# Designing a minibinder against a Colletotrichum protein

The target is a fungal N-terminal domain-containing protein from the Colletotrichum orbiculare species complex.

Target sequence: MEVSLGVIALTGQIVNTSLRLKRVIDSFNSAEDAFVNLRFKLECTAQTCGAARQIIEDEEESSDAPPSLLRKQGPVLLAEIDKSLRKLEELLPKSDIKGKKPRRARQGIHSFLKSDTMATLSRHLDEEVFLLTTMLTLTVW

Starting binder: MSFLDRFFENSPELQFYLRPNVELIEEIVELRREKRRVRRSGEDSEEVIRFLDEREEELKPELRETWGKIIELVQ

Predicted structure:
Amino acid sequence: MEVSLGVIALTGQIVNTSLRLKRVIDSFNSAEDAFVNLRFKLECTAQTCGAARQIIEDEEESSDAPPSLLRKQGPVLLAEIDKSLRKLEELLPKSDIKGKKPRRARQGIHSFLKSDTMATLSRHLDEEVFLLTTMLTLTVW
Amino acid sequence: MSFLDRFFENSPELQFYLRPNVELIEEIVELRREKRRVRRSGEDSEEVIRFLDEREEELKPELRETWGKIIELVQ
């Protein structure tokens, strides 16, 4: 079905972007709240989108009933999450891990993570993931 | 609005319920996938299906609780 193919592609992009971002965050080996919180958001985002894909695929494979709210709205929401993650990746300061000043690279990322820009993007992503989690909860209820 | 603003606050209490909520959803999804595998096998074991149904029903009260806490925190 066309919905399943789009969801597979979006979820794949979301997971890949999340993994790339996690690798950058992990490279600093930081226990500071800003890094830990972003790592948690990325893990939760990828996990939640993966669960959504599984449910949508399962419903399309064997459903005789009308489409659930998740099947109708989930792909749109996944597209928005994908956009939010790609924007985060674009705006994250390019960490020069090969650079000779790793402390300066860490300071730049830490400053970005505390910026108003990051706060706005983080809030938007949180809203999107919360809505998706809501749809998942209602669907499996 | 205030509901979403509270979600943004990055409350440690919200994180405490969000993780198990997603984990419960994943467990229910795995149970539903396992039921499908059993039915697809052609060896329709009514006892195995009933066991999986009972496991799912045990998880739903926990899902209700974690979701209820999340909703309280974002209101």

All structures and binding outcomes here are computed predictions, not measurements.

## Trial 1: E23L/I25F/K60E

What do E23L/I25F in the binder's first helix and K60E in its second do?

Result: Predicted affinity falls. Neither the starting design nor the variant is placed reliably on the target, so contacts cannot explain why. The starting design remains the incumbent, the best so far.

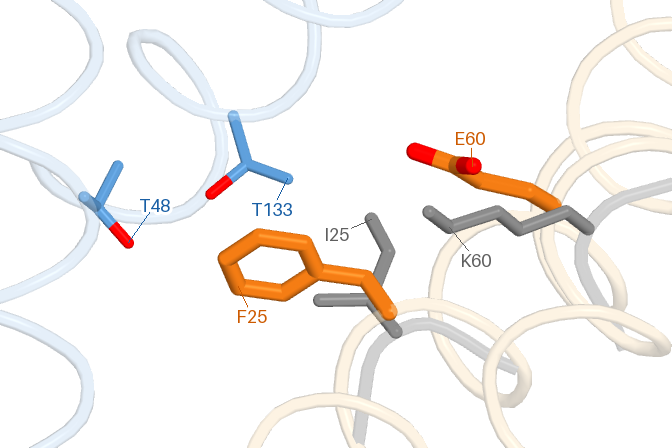
I25F and K60E near target T48 and T133, old binder overlaid on the new pose, with old side chains gray, new ones orange and target residues blue. The close-ups each come from a single predicted structure, whose polar contacts are dashed; the text counts only contacts that most of the models share.

## Trial 2: F8L/L63S/R64W

How does the binder fare with F8L in a loop and L63S/R64W in the second helix?

Result: It is predicted to bind more weakly. One aromatic ring goes, another arrives and a leucine turns polar, but the binding arrangement is still too uncertain to interpret. The changes are dropped.

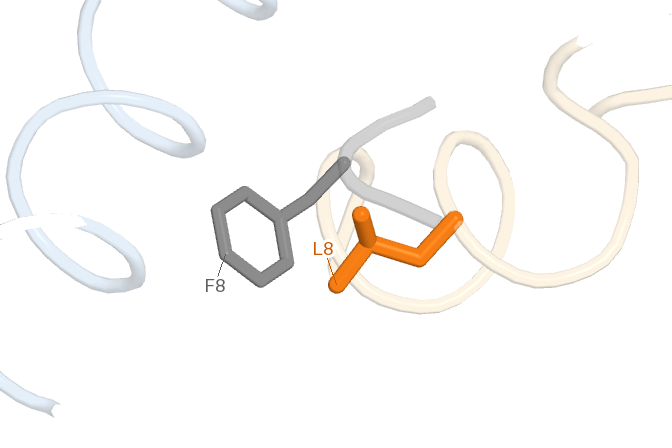
F8L, with the old binder overlaid on the new pose.

## Trial 3: N10W/R64L

What if two polar side chains become hydrophobic, through N10W/R64L?

Result: The variant comes out behind in the prediction. The added nonpolar surface yields no dependable placement on the target, and the starting design stays.

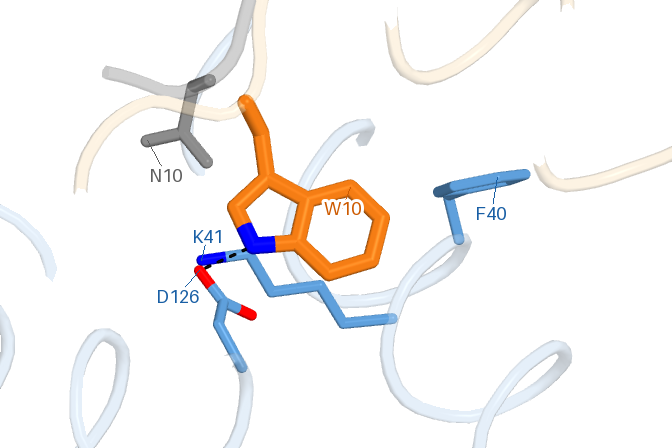
N10W with target F40, K41 and D126.

## Trial 4: R19H/V22A/I28R

What follows from R19H/V22A/I28R, all in the first helix?

Result: This is expected to be a weaker binder and is set aside. It gives up branched hydrophobic side chains, but without a settled pose the cause is unclear.

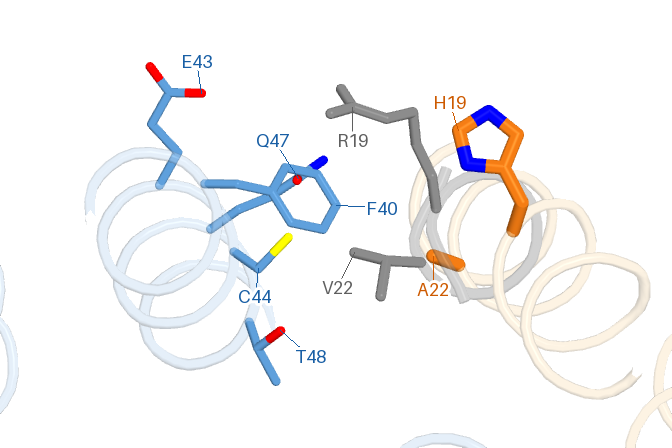
R19H and V22A with target F40, E43, C44, Q47 and T48.

## Trial 5: F16V

Does trading a ring for a small branched side chain, F16V, matter in the first helix?

Result: Predicted affinity rises, and F16V is kept. The binder now takes a credible pose, in which V16 only grazes target F40. Since valine contributes so little contact, the benefit may come from removing a phenylalanine that hinders this arrangement.

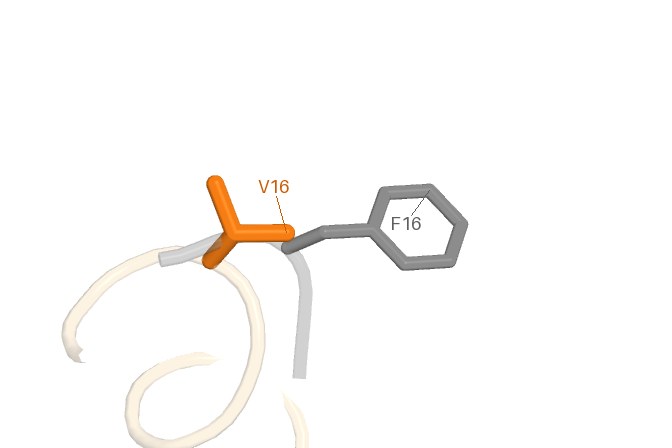
The binder's F16V change in close-up.

## Trial 6: N21L

What happens when N21L replaces a first-helix amide with a hydrocarbon of similar size?

Result: Predicted affinity is about the same. Binder N21 hydrogen-bonds to target T137, whereas leucine rests against target T133. Binder L14, Q15 and R19 also lose their packing against target D126, K41 and C44, respectively. The new nonpolar contact may offset these losses. The incumbent keeps N21.

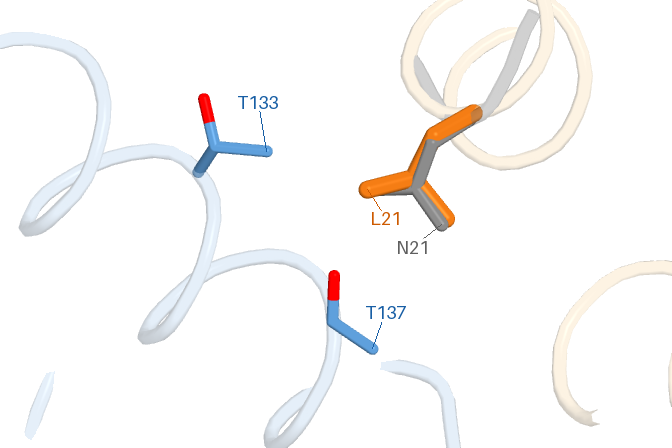
N21L with target T133 and T137.

## Trial 7: L4P/R64K

How does L4P/R64K, a loop proline plus a conservative second-helix swap, compare?

Result: The pair is predicted to stabilize the complex and is carried forward. Binder L4 has no steady partner, while proline lies against target R123. Lysine at 64 meets target W141, as arginine does.

Elsewhere, binder K60 gains a hydrogen bond to the backbone of target W141, and binder D5 no longer sits near the like charge of target E127. Either could help, but neither change can be credited alone.

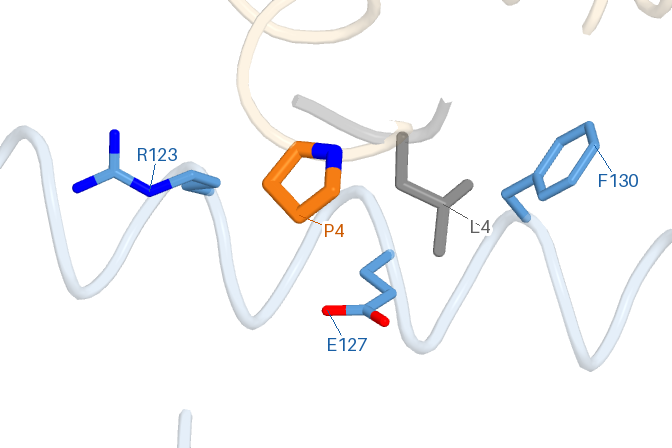
L4P with target R123, E127 and F130.

## Trial 8: P4L/N21H

What if the loop leucine returns alongside a histidine, in P4L/N21H?

Result: The prediction is roughly a tie, so the incumbent stays. Position 4 trades target R123 for E127 and F130, and histidine preserves the hydrogen bond to target T137. Binder W67 gains contact with target W141, while binder K60 loses its hydrogen bond and L63 its packing. Proline appears dispensable, at least alongside H21.

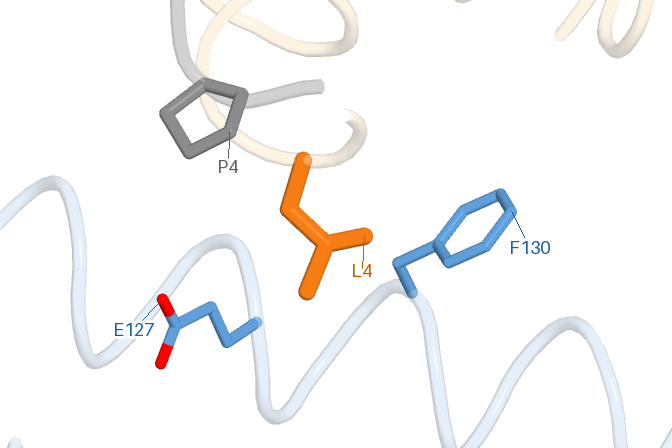
P4L with target E127 and F130, old binder overlaid on the new pose.

## Trial 9: F8I/Q15N/R32E

What comes of F8I/Q15N/R32E, which removes a ring, shortens an amide and reverses a charge?

Result: Predicted affinity falls sharply, and the changes are discarded. In the incumbent, F8 touches target R123, Q15 touches target F40, and R32 lies against target V140 and hydrogen-bonds to its backbone. The variant has no reliable pose. Glutamate cannot donate that hydrogen bond, which is one possible cause among the three changes.

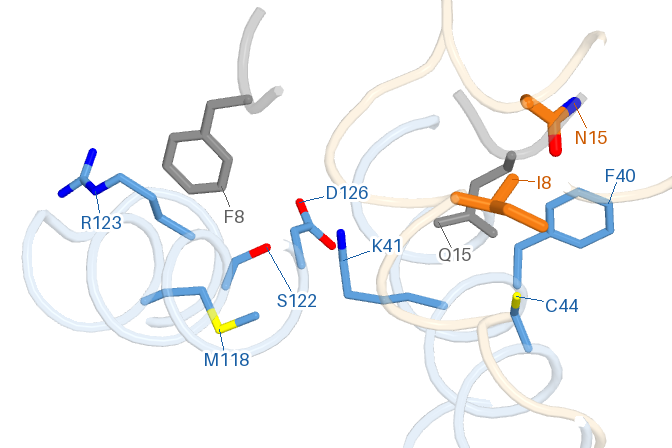
F8I and Q15N near target F40, K41, R123 and D126, variant overlaid on the earlier pose.

## Trial 10: L18Q/I25V/V29A

How does the first helix respond to L18Q/I25V/V29A, with one side chain made polar and two trimmed?

Result: The variant is predicted to bind far more tightly and becomes the incumbent. L18 sits against target T133, whereas glutamine only brushes that area. Position 25 still meets target L136 and V140, and position 29 keeps target I55 but leaves Q54.

Binder E26 shifts from target Q47 to A51, binder R32 adds a hydrogen bond to the backbone of target T139, and binder W67 reaches target W141. Binder R33 loses a salt bridge to target E57. Smaller side chains may let the helix seat better, though no change is tested alone.

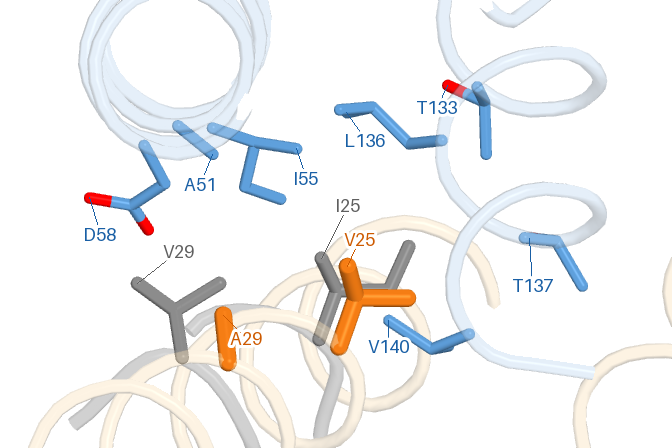
I25V and V29A with target residues including A51, I55, L136 and V140.

## Trial 11: F8W/E26K/L63F

What do larger aromatic side chains and a charge reversal do in F8W/E26K/L63F?

Result: They are predicted to destabilize the complex and are not kept. Position 8 spreads from target D126 to R123 and E127 as well, position 63 adds target V140 and W141 to T137, and position 26 stays on target A51. New hydrogen bonds appear, although binder R33 leaves target Q54. These mostly added contacts do not explain the decline.

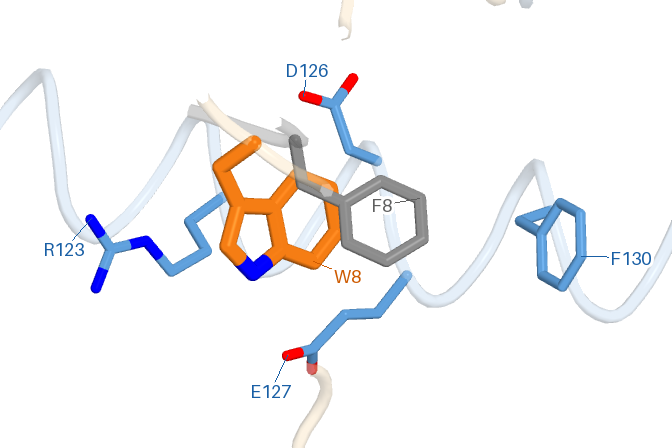
F8W with target R123, D126, E127 and F130.

## Trial 12: Q15D/E23T/R33I

Does redistributing charge along the first helix with Q15D/E23T/R33I make a difference?

Result: Predicted binding hardly moves, and the incumbent stands. Aspartate at 15 forms a salt bridge with target K41, but replaces a hydrogen bond to target D126 with a close like charge. Binder T23 gains a hydrogen bond to target Q47, while I33 touches target D58 without arginine's salt bridge. Gains and losses plausibly cancel.

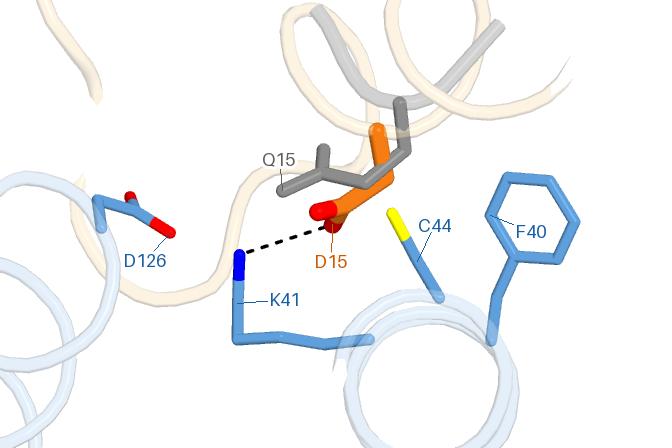
Q15D with target F40, K41, C44 and D126.

## Trial 13: V25H/I71W

What if each helix receives a ring, through V25H/I71W?

Result: A much weaker binder is expected, so both changes are rejected. The incumbent's V25 nestles against target L136 and V140, and its I71 skims target F130. The variant cannot be placed with confidence. A larger, polar histidine probably suits that hydrophobic patch poorly, though tryptophan's bulk could also interfere.

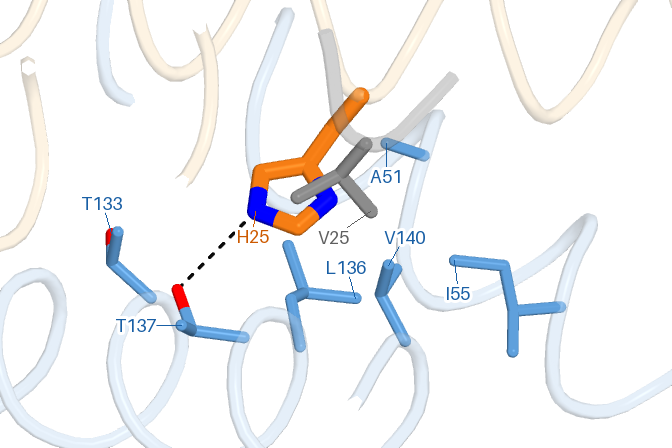
V25H with target residues including I55, L136 and V140.

## Trial 14: F8A

What happens when F8A alone removes a ring from the loop?

Result: The two designs are about level in the prediction, and F8 stays. Alanine gives up the contact with target D126 and scarcely reaches R123. Binder F7 now meets target E127, and the backbone of binder R19 hydrogen-bonds to target Q47, perhaps compensating. Losing this ring therefore seems an unlikely sole explanation for trial 9, although the background differs.

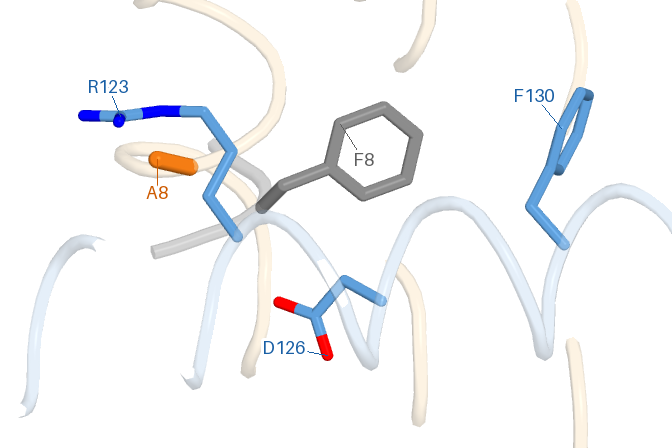
F8A with target R123, D126 and F130.

## Trial 15: R19A/R32Q/W67F

How does R19A/R32Q/W67F fare, with two arginines replaced and an aromatic side chain reduced?

Result: It comes out ahead in the prediction and takes over as incumbent. Alanine at 19 retains target F40 but loses C44 and the salt bridge to E43. Glutamine at 32 keeps the hydrogen bond to the backbone of target V140, though not T139. Phenylalanine at 67 holds target T134 and T137 while releasing F130 and W141.

Meanwhile, binder L14 gains contact with target D126, and binder E26 and K60 hydrogen-bond to target Q47 and the W141 backbone, respectively. Less bulk may allow a better fit elsewhere.

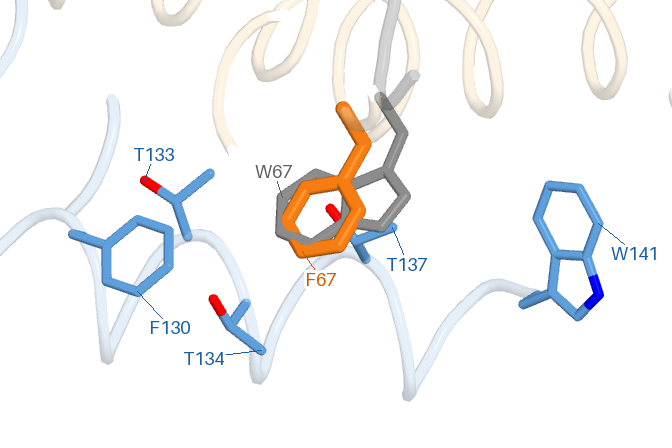
W67F with target F130, T133, T134, T137 and W141.

## Trial 16: F3D/Q18R/A29S

What is the effect of adding two charges and a hydroxyl with F3D/Q18R/A29S?

Result: The complex is predicted to be greatly destabilized, and the incumbent is retained. Binder F3 lies against target E127 and F130, Q18 lightly touches target V129, F130 and T133, and A29 meets target I55. The variant's pose is uncertain. Aspartate might repel target E127, arginine might crowd the interface, and serine might suit its nonpolar neighbor poorly.

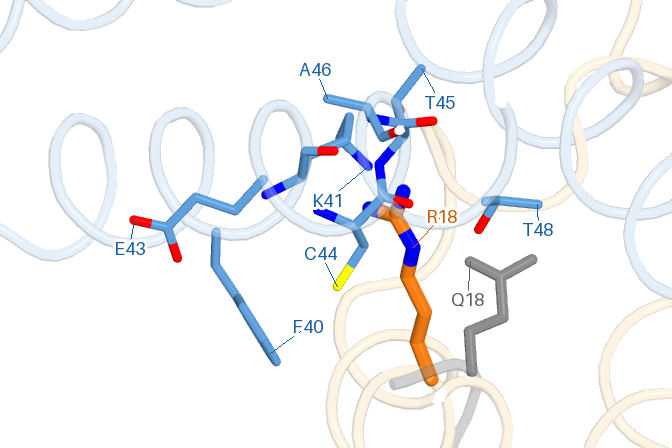
Q18R near target F40, K41, E43 and C44, variant overlaid on the earlier pose.

## Trial 17: N21L

What does N21L do in the present incumbent?

Result: The variant is predicted to bind far more weakly, so N21 stays. Leucine cannot make asparagine's hydrogen bond to target T137, and no trustworthy pose remains. The same change is neutral in trial 6, so that bond alone is an incomplete explanation. The intervening changes may leave the binder more dependent on it, or less able to accommodate leucine.

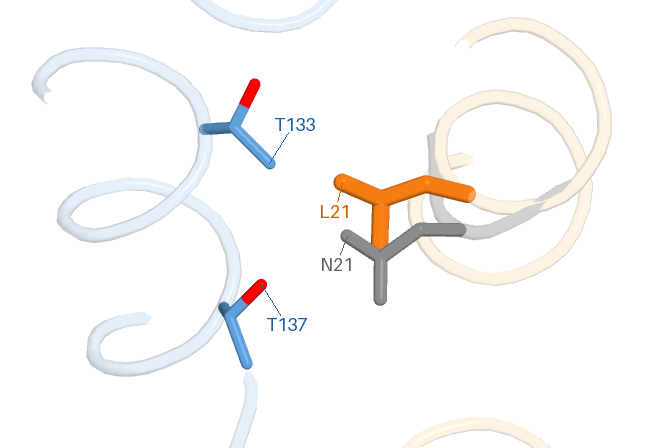
N21L with target T133 and T137, variant overlaid on the earlier pose.

## Trial 18: E30A

Does removing a first-helix charge with E30A matter?

Result: Predicted affinity is essentially unchanged, and the incumbent remains. Neither side chain contacts the target consistently, which probably explains the indifference.

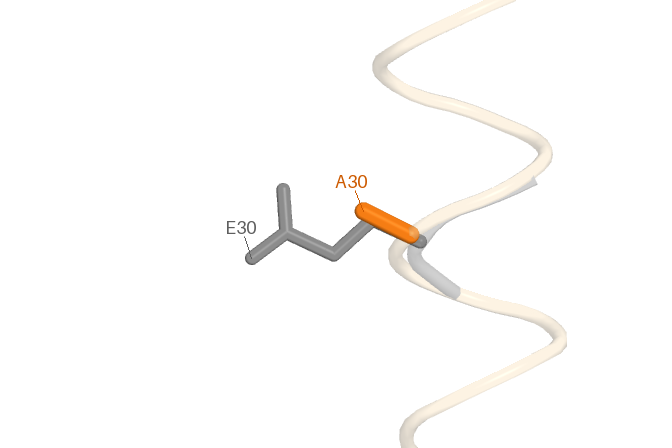
The binder's E30A change in close-up.

## What this target wants from a binder

The best design comes from trial 15. It carries L4P/F16V/L18Q/R19A/I25V/V29A/R32Q/R64K/W67F and is predicted to bind far more tightly than the start.

Final sequence: MSFPDRFFENSPELQVYQAPNVELVEEIAELQREKRRVRRSGEDSEEVIRFLDEREEELKPELKETFGKIIELVQ

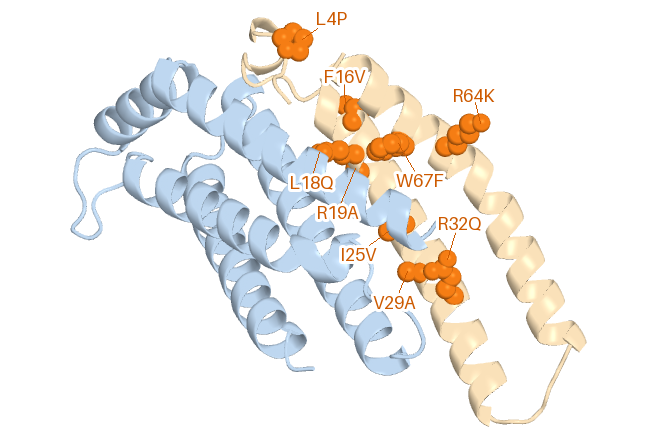
The final complex, with the target pale blue, the binder pale orange and side chains that differ from the start as orange spheres.

The predictions favor compact nonpolar side chains along the binder's first helix: A19 against target F40, V22 against target Q47 and T48, V25 against target L136 and V140, and A29 against target I55. They also prefer valine to phenylalanine at binder position 16. Larger hydrophobic groups fit elsewhere, with binder F3, I70, I71 and V74 around target F130, and binder L63 and F67 over target T137.

Polar partners complete the modelled interface. Binder Q15, N21 and E26 hydrogen-bond to target D126, T137 and Q47, respectively. Binder Q32 and K60 supply donors to the backbone of target V140 and W141, and binder R33 and R36 pair with target D58.

The predictions argue against leucine at binder position 21 in the final background. More tentatively, since these changes come in groups, they disfavor a bulky polar residue at 25 and acids at 3 or 32. Overall, they favor modest side chains and well-placed hydrogen bonds over added bulk.